A phenylalanine sits on a helix beside a β-strand near the C-terminus of 2-amino-4-hydroxy-6-hydroxymethyldihydropteridine pyrophosphokinase from Endozoicomonas. This surface is the target for a 94-residue minibinder.

Target sequence: MTRYFVGIGSNEKAVQNCAAMIRAVCSTFQSVCVSSVVRTPACGVDAPNYLNAVVSFEASLSLSELHRWCKALEKQLGRTRNRKGVCEADLDILEPGQVSEAFFQPLILQVQAFLEGTVSTVNLETVALQLDEQMRVGDAPCYFSQN

Starting binder: MKAAYVLYLTIRSPDEPPVTVRIDHDERGRILMITGDNRSFLVAPVEPRIFRLTVRLDSGRTAPLYLRREPDGKLVAIDPDGRVIAESVDPEDQ

Here is the predicted structure of the unmutated complex.
Amino acid sequence: MTRYFVGIGSNEKAVQNCAAMIRAVCSTFQSVCVSSVVRTPACGVDAPNYLNAVVSFEASLSLSELHRWCKALEKQLGRTRNRKGVCEADLDILEPGQVSEAFFQPLILQVQAFLEGTVSTVNLETVALQLDEQMRVGDAPCYFSQN
Amino acid sequence: MKAAYVLYLTIRSPDEPPVTVRIDHDERGRILMITGDNRSFLVAPVEPRIFRLTVRLDSGRTAPLYLRREPDGKLVAIDPDGRVIAESVDPEDQ
């Protein structure tokens, strides 16, 4: 079992698509931790704002197998790359301390702190997502288990 | 990873069988595993040392269930009034 960190993002049907990505992670992998879901500005001028989060989980998959899983989920959620500035789903495997986007670092720290029983806050607008009628994520880090 | 303590809970709801829950945690109250009748569990902070446990029931109902991390690292389950309803025990004391 390896613990992975994956950055997720969407700026198209962002609430629906981020919830779908989080649900897919929760139904597929073990010991899932979900960061706050945050609103971030899109790079560039007039693209819609993103919703972003970090999900962390344990899996027996290799890095390349996880990458293929992430790409399959992006396609399933409609990622075609044929509309400029539109991202239905983006899943990016992260190395803590080597992130491509600065806003992922506080989310990784939030997850790490939560897993260790401490608190790390983020200075970004948070957004609650309803995973189903009983389960809500996004306001704060959380732990999901199915056993 | 070995649990330092275990917390046992029974979640009761009208018109459903009770759900028995086992929470394994370390010496600092970090949750290592939640087990209970192959159900989904969500744990989220509500205060620095208090967490809400949500379980998916067949009826769609939940009862409020809260966990408090004690200064010694043990977890306790509390009701909405803050009364302790269960305490962590050593795994080998069962």
């Amino acid at each position: 079992m390896t613990r992975y960190f994956v950055g997720i993002g969407s700026n198209e049907k962002a609430v629906q698509n981020c919830a779908a990505m989080i649900r897919a992670v929760c139904s597929t992998f073990q010991s899932v931790c979900v960061s706050s879901v945050v609103r971030t500005p899109a790079c560039g001028v007039d693209a819609p704002n993103y919703l972003n989060a970090v999900v962390s989980f344990e899996a027996s998959l290799s890095l390349s197998e996880l990458h293929r899983w992430c790409k399959a989920l992006e396609k399933q959620l409609g990622r075609t790359r044929n509309r400029k500035g539109v991202c239905e789903a983006d899943l990016d495997i992260l190395e803590p301390g080597q992130v491509s986007e600065a806003f992922f670092q506080p989310l990784i720290l939030q997850v790490q702190a939560f897993l260790e029983g401490t608190v790390s806050t983020v200075n970004l607008e948070t957004v609650a997502l309803q995973l189903d009628e009983q389960m809500r994520v996004g306001d704060a880090p959380c732990y999901f288990s199915q056993n | 990873m070995k649990a330092a303590y275990v917390l046992y809970l029974t979640i009761r709801s009208p018109d459903e069988p009770p759900v028995t829950v086992r929470i394994d945690h370390d010496e600092r109250g970090r949750i290592l595993m939640i087990t209970g009748d192959n159900r989904s569990f969500l744990v989220a902070p509500v205060e620095p040392r208090i967490f809400r446990l949500t379980v998916r029931l067949d009826s769609g109902r939940t009862a409020p269930l809260y966990l408090r991390r004690e200064p010694d690292g043990k977890l306790v389950a509390i009701d909405p009034d803050g009364r302790v309803i269960a305490e962590s025990v050593d795994p080998e004391d069962q």

All structures and effects on binding described here come from computation, not experiment.

At the start, binder residues P45 and F51 rest against that phenylalanine, target F114. The binder's fourth strand pairs with the target strand, F41 and V43 making backbone hydrogen bonds to target S145 and Y143. Each design modifies the best binder so far, called the incumbent.

Design 1 is N38G/P45A/F51Y, whose predicted affinity is higher than that of the starting binder. Proline has no amide hydrogen to donate, whereas A45 makes a backbone hydrogen bond to target P141 while still touching F114. Y51, on the fifth strand, also stays against F114, and loop residue G38 retains the backbone bond to target N147. Elsewhere, binder R52 gains a salt bridge to target D139, and I34 loses contacts. Longer strand pairing is a plausible benefit, although no substitution is tested alone. All three are carried forward.

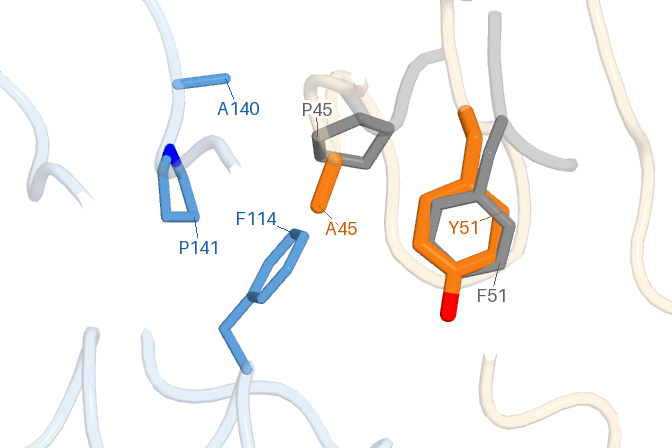
P45A and F51Y beside target F114, A140 and P141, with old side chains in gray, new ones in orange and target residues in blue. Dashes in these pictures mark polar contacts in a single prediction; only those that persist from model to model count as bonds in the text.

Design 2, the binder with L42H/L57R, is predicted to underperform the incumbent by a wide margin. L42, on the fourth strand, lies in a hydrophobic patch of target M135, V137, C142 and F144, while loop residue L57 hydrogen-bonds through its backbone to target Q134. The variant cannot be placed reliably on the target. Polar histidine probably suits the patch poorly, though the arginine may share the blame.

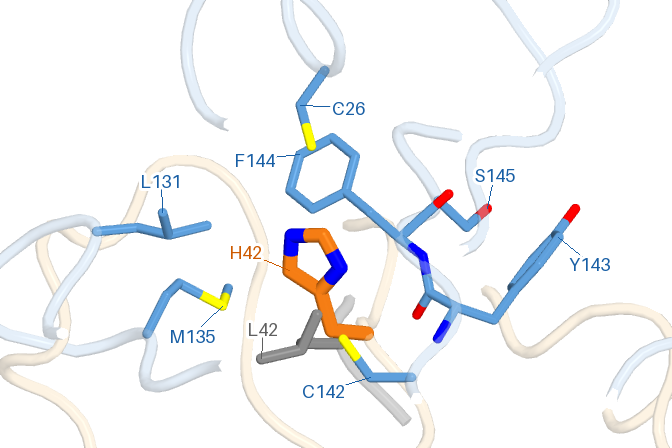
L42H superimposed on the incumbent's pose, near target M135, C142 and F144.

For design 3, consider P48Y/R52A, which greatly weakens modelled binding. Loop residue P48 only grazes target V119. R52, on the fifth strand, pairs with target D139 but also lies near the positive charge of R136. With no dependable model of the new complex, the effect of removing that arginine cannot be separated from that of replacing a loop-stiffening proline.

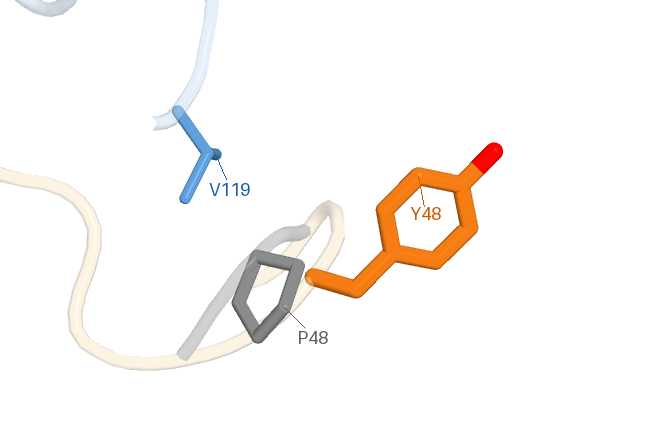
P48Y laid over the incumbent's pose, next to target V119.

Design 4 is G38N/A45P, and its computed affinity falls far below the incumbent's. These reversions leave F51Y as the only change from the start, so the tyrosine alone does not account for the earlier gain. P45 still touches target F114 but forfeits the backbone bond to P141, and N38 now scarcely reaches target N147. Backbone bonding at the ends of the paired segment appears to matter.

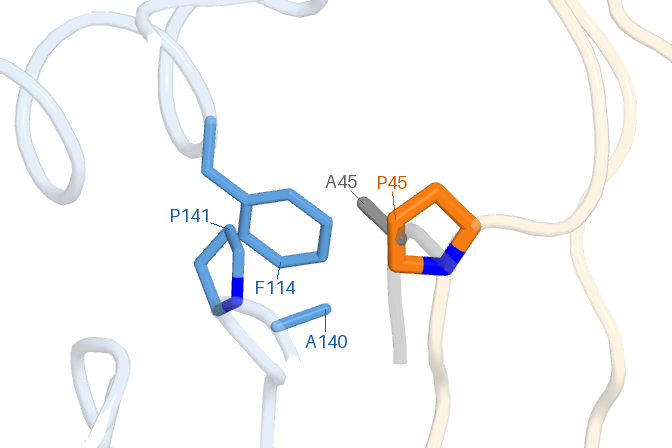
A45P with target F114, A140 and P141.

Design 5, the binder with I34V, falls far short of the incumbent in predicted binding. I34, on the third strand, makes only glancing contact with target S145 and N147. Valine is just one carbon smaller, yet the variant has no well-defined binding position. The contacts do not explain so large an effect.

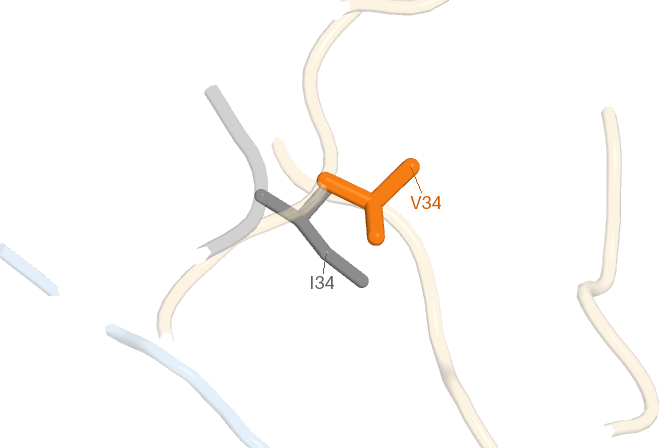
I34V on the binder, with no target residue near enough to be drawn.

For design 6, take Y51H, which is expected to worsen binding. Histidine still lies against target F114, but its smaller, more polar ring is probably a poorer partner for phenylalanine. Other contacts shift as well: binder A45 and R69 settle against target P141 and G117, respectively, and the R52 salt bridge disappears. Tyrosine stays.

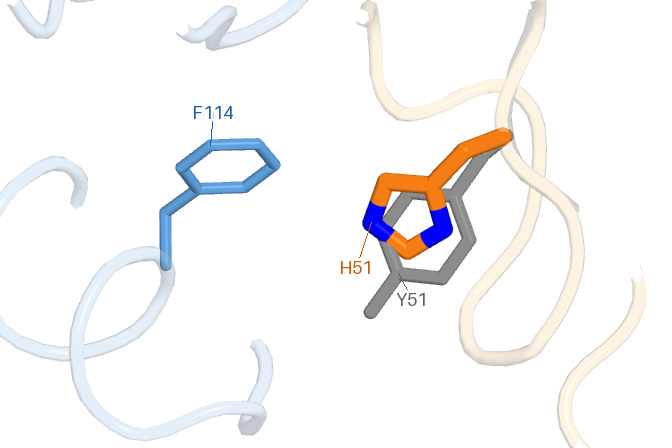
Y51H beside target F114.

Design 7 is A45F, whose modelled affinity is much lower than the incumbent's. A45 both touches target F114 and bonds to the backbone of P141. An aromatic neighbor for F114 might seem attractive, but no credible complex emerges. Perhaps the broad, rigid ring cannot fit while the strands remain paired.

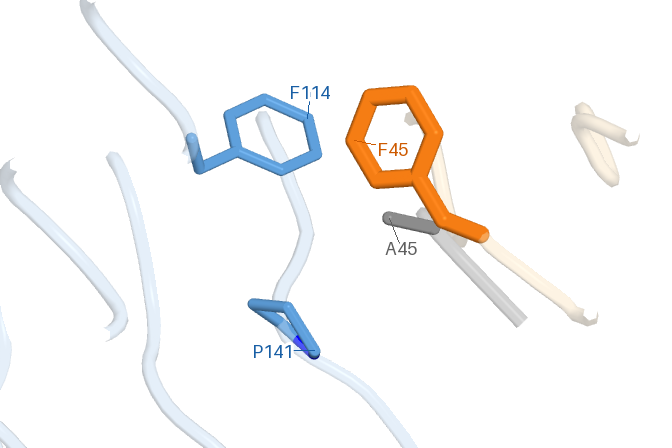
A45F superimposed on the incumbent's pose, with target F114 and P141.

Design 8, the binder with R30G, is predicted to outbind the incumbent. The loop arginine lay against target E116 and G117, whereas glycine only brushes F114, L115 and G117. Its neighbors, however, close in on target Y143: binder I31 and I34 gain packing contacts, and L32 gains a backbone hydrogen bond. Removing the long side chain may let the loop settle closer to the target strand. The salt bridge from R52 to target D139 is lost, so it appears dispensable. R30G is kept.

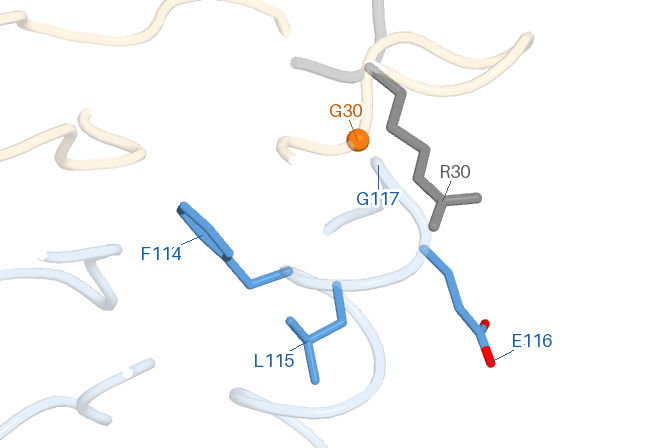
R30G near target F114, L115, E116 and G117.

For design 9, consider A45I/R52Y, which sharply reduces predicted binding. Binder R52 now lies near target R136 without a compensating salt bridge, so removing its charge looks reasonable, yet the variant finds no reliable placement. The β-branched isoleucine may sit awkwardly by target F114, or the tyrosine may fit poorly; the pair leaves this unresolved.

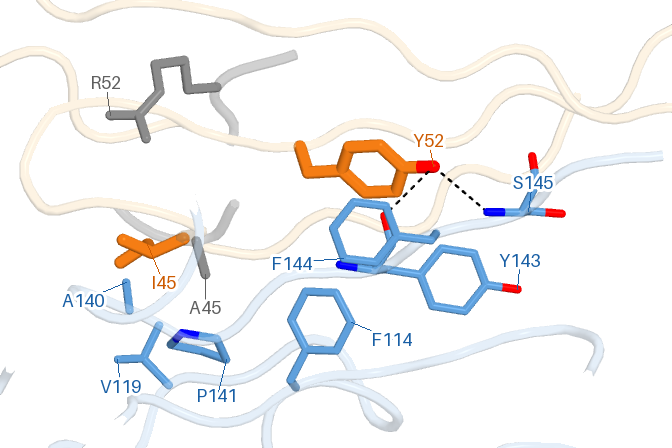
A45I and R52Y with target residues including F114, P141 and Y143.

Design 10 is F41T/V43W, and its expected affinity is far lower than the incumbent's. Both positions lie at the heart of the strand pairing, bonded to target S145 and Y143. Those bonds involve only backbone atoms, but side chains determine whether two strands can approach. A bulky tryptophan or a short, polar threonine could interfere, though the modelled complex is too uncertain to tell.

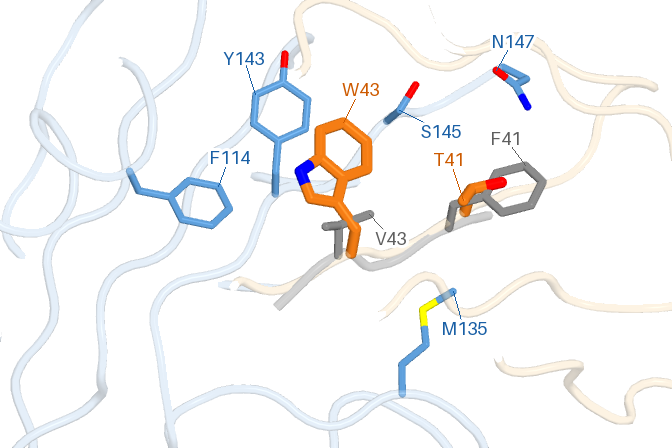
F41T and V43W with target F114, M135, Y143, S145 and N147.

Design 11, the binder with R28N/R69Y, trails the incumbent badly in computed binding. Loop residue R28 only skims target E116, G117 and T118, while R69, on the sixth strand, rests on G117 and hydrogen-bonds to its backbone. The variant yields no trustworthy arrangement. Tyrosine may be unable to replace arginine's long, flexible hydrogen-bond donor, although R28N could also contribute.

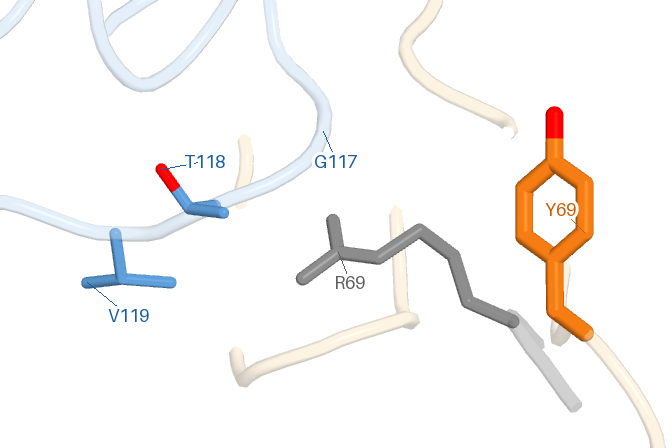
R69Y laid over the incumbent's pose, near target G117, T118 and V119.

For design 12, take A45I/Y51L, which is predicted to worsen binding greatly. I45 preserves both the contact with target F114 and the backbone bond to P141. L51, however, has no lasting contact with the target, and binder R39 loses its backbone bond to target N147. Losing the aromatic ring at position 51 is a likely cost, but isoleucine may add to it.

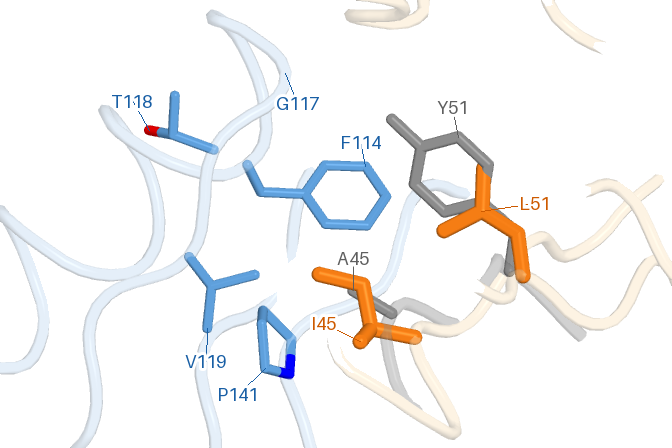
A45I and Y51L with target residues including F114, V119 and P141.

Design 13 is I34V/A45L, whose predicted affinity exceeds the incumbent's. L45 keeps the contact with target F114 and the bond to P141. Leucine offers more nonpolar surface than alanine, is more pliable than phenylalanine and branches farther from the backbone than isoleucine, which may explain its fit. V34 holds on to target Y143 and S145 but gives up the bond to N147. I34V was strongly unfavorable in design 5, without R30G or A45L, so its effect seems to depend on context. Both substitutions are carried forward.

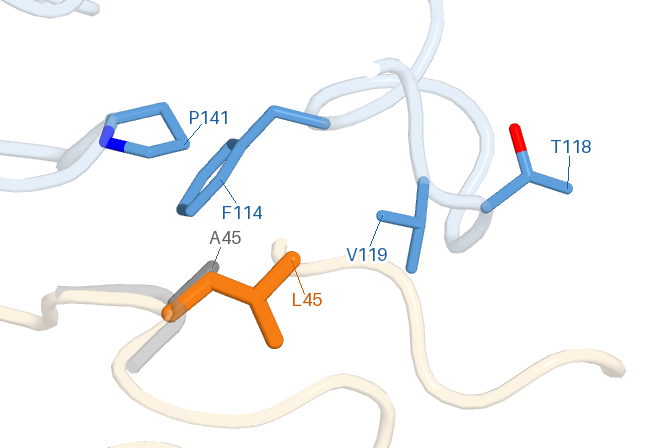
A45L among target F114, T118, V119 and P141.

Design 14, the binder with M33Y/S40L, is modelled to bind much more weakly than the incumbent. M33, on the third strand, hardly meets target Y143, whereas loop residue S40 sits against target F144. Both replacements are larger, and no convincing complex results. Leucine may crowd the approach to the target strand, but neither change is isolated.

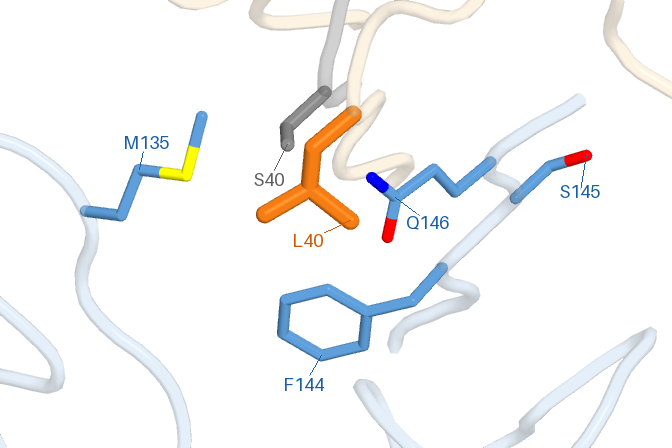
S40L near target M135, F144, S145 and Q146.

For design 15, consider M33R/F41M, which improves predicted binding. R33 makes only slight contact with target Y143 and N147, and M41 preserves the backbone bond to S145. The new contacts arise in between: binder T35 lies against target N147, and G36 and G38 form backbone bonds with it. The two flexible side chains may together help this turn settle around the target's last residue. Both are kept.

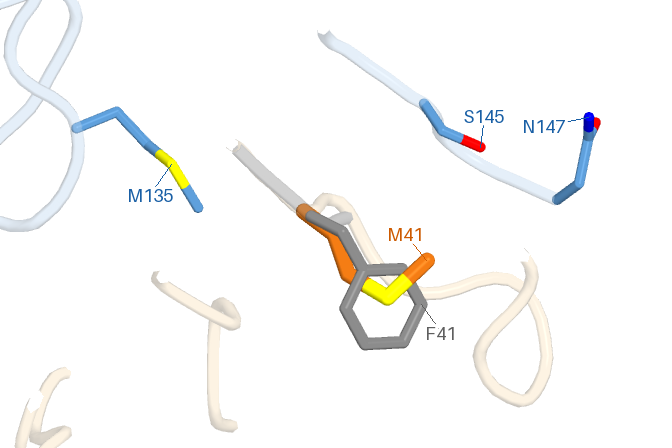
F41M with target M135, S145 and N147.

Design 15 is the best overall and is predicted to bind far better than the starting binder, from which it differs by R30G/M33R/I34V/N38G/F41M/P45L/F51Y.

Final binder: MKAAYVLYLTIRSPDEPPVTVRIDHDERGGILRVTGDGRSMLVALVEPRIYRLTVRLDSGRTAPLYLRREPDGKLVAIDPDGRVIAESVDPEDQ

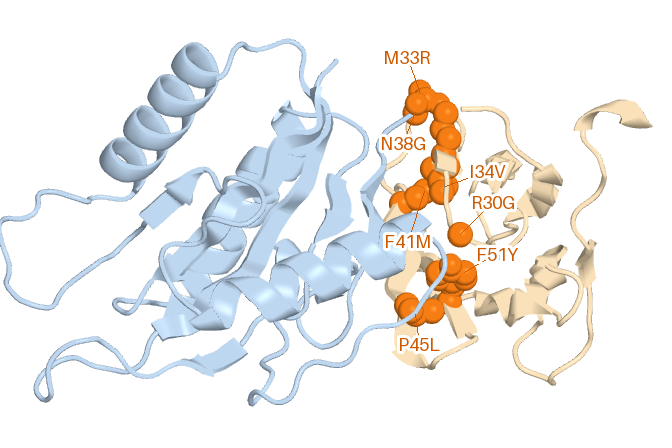
The whole final complex, with the target in pale blue, the binder in pale orange and side chains that differ from the start as orange spheres.

The predictions favor a binder that pairs its backbone with the target's C-terminal segment: positions 41, 43 and 45 bond to target S145, Y143 and P141, and glycines 36 and 38 bond to N147. Nonpolar side chains flank this pairing, with L42 in the patch around target M135 and F144, and I31 and V34 on Y143, apparently helped by glycine at 30. Target F114 is best served by leucine at 45 and a large aromatic ring such as tyrosine at 51. At the edges, binder arginines 56 and 69 reach target D132 and the backbone of G117.

The predictions disfavor phenylalanine at 45 and histidine at 51. Less certainly, because these changes came in pairs, they also argue against proline or isoleucine at 45, leucine at 51, polar residues at 41 and 42, added bulk at 40 and 43, and replacing the arginines at 52 and 69.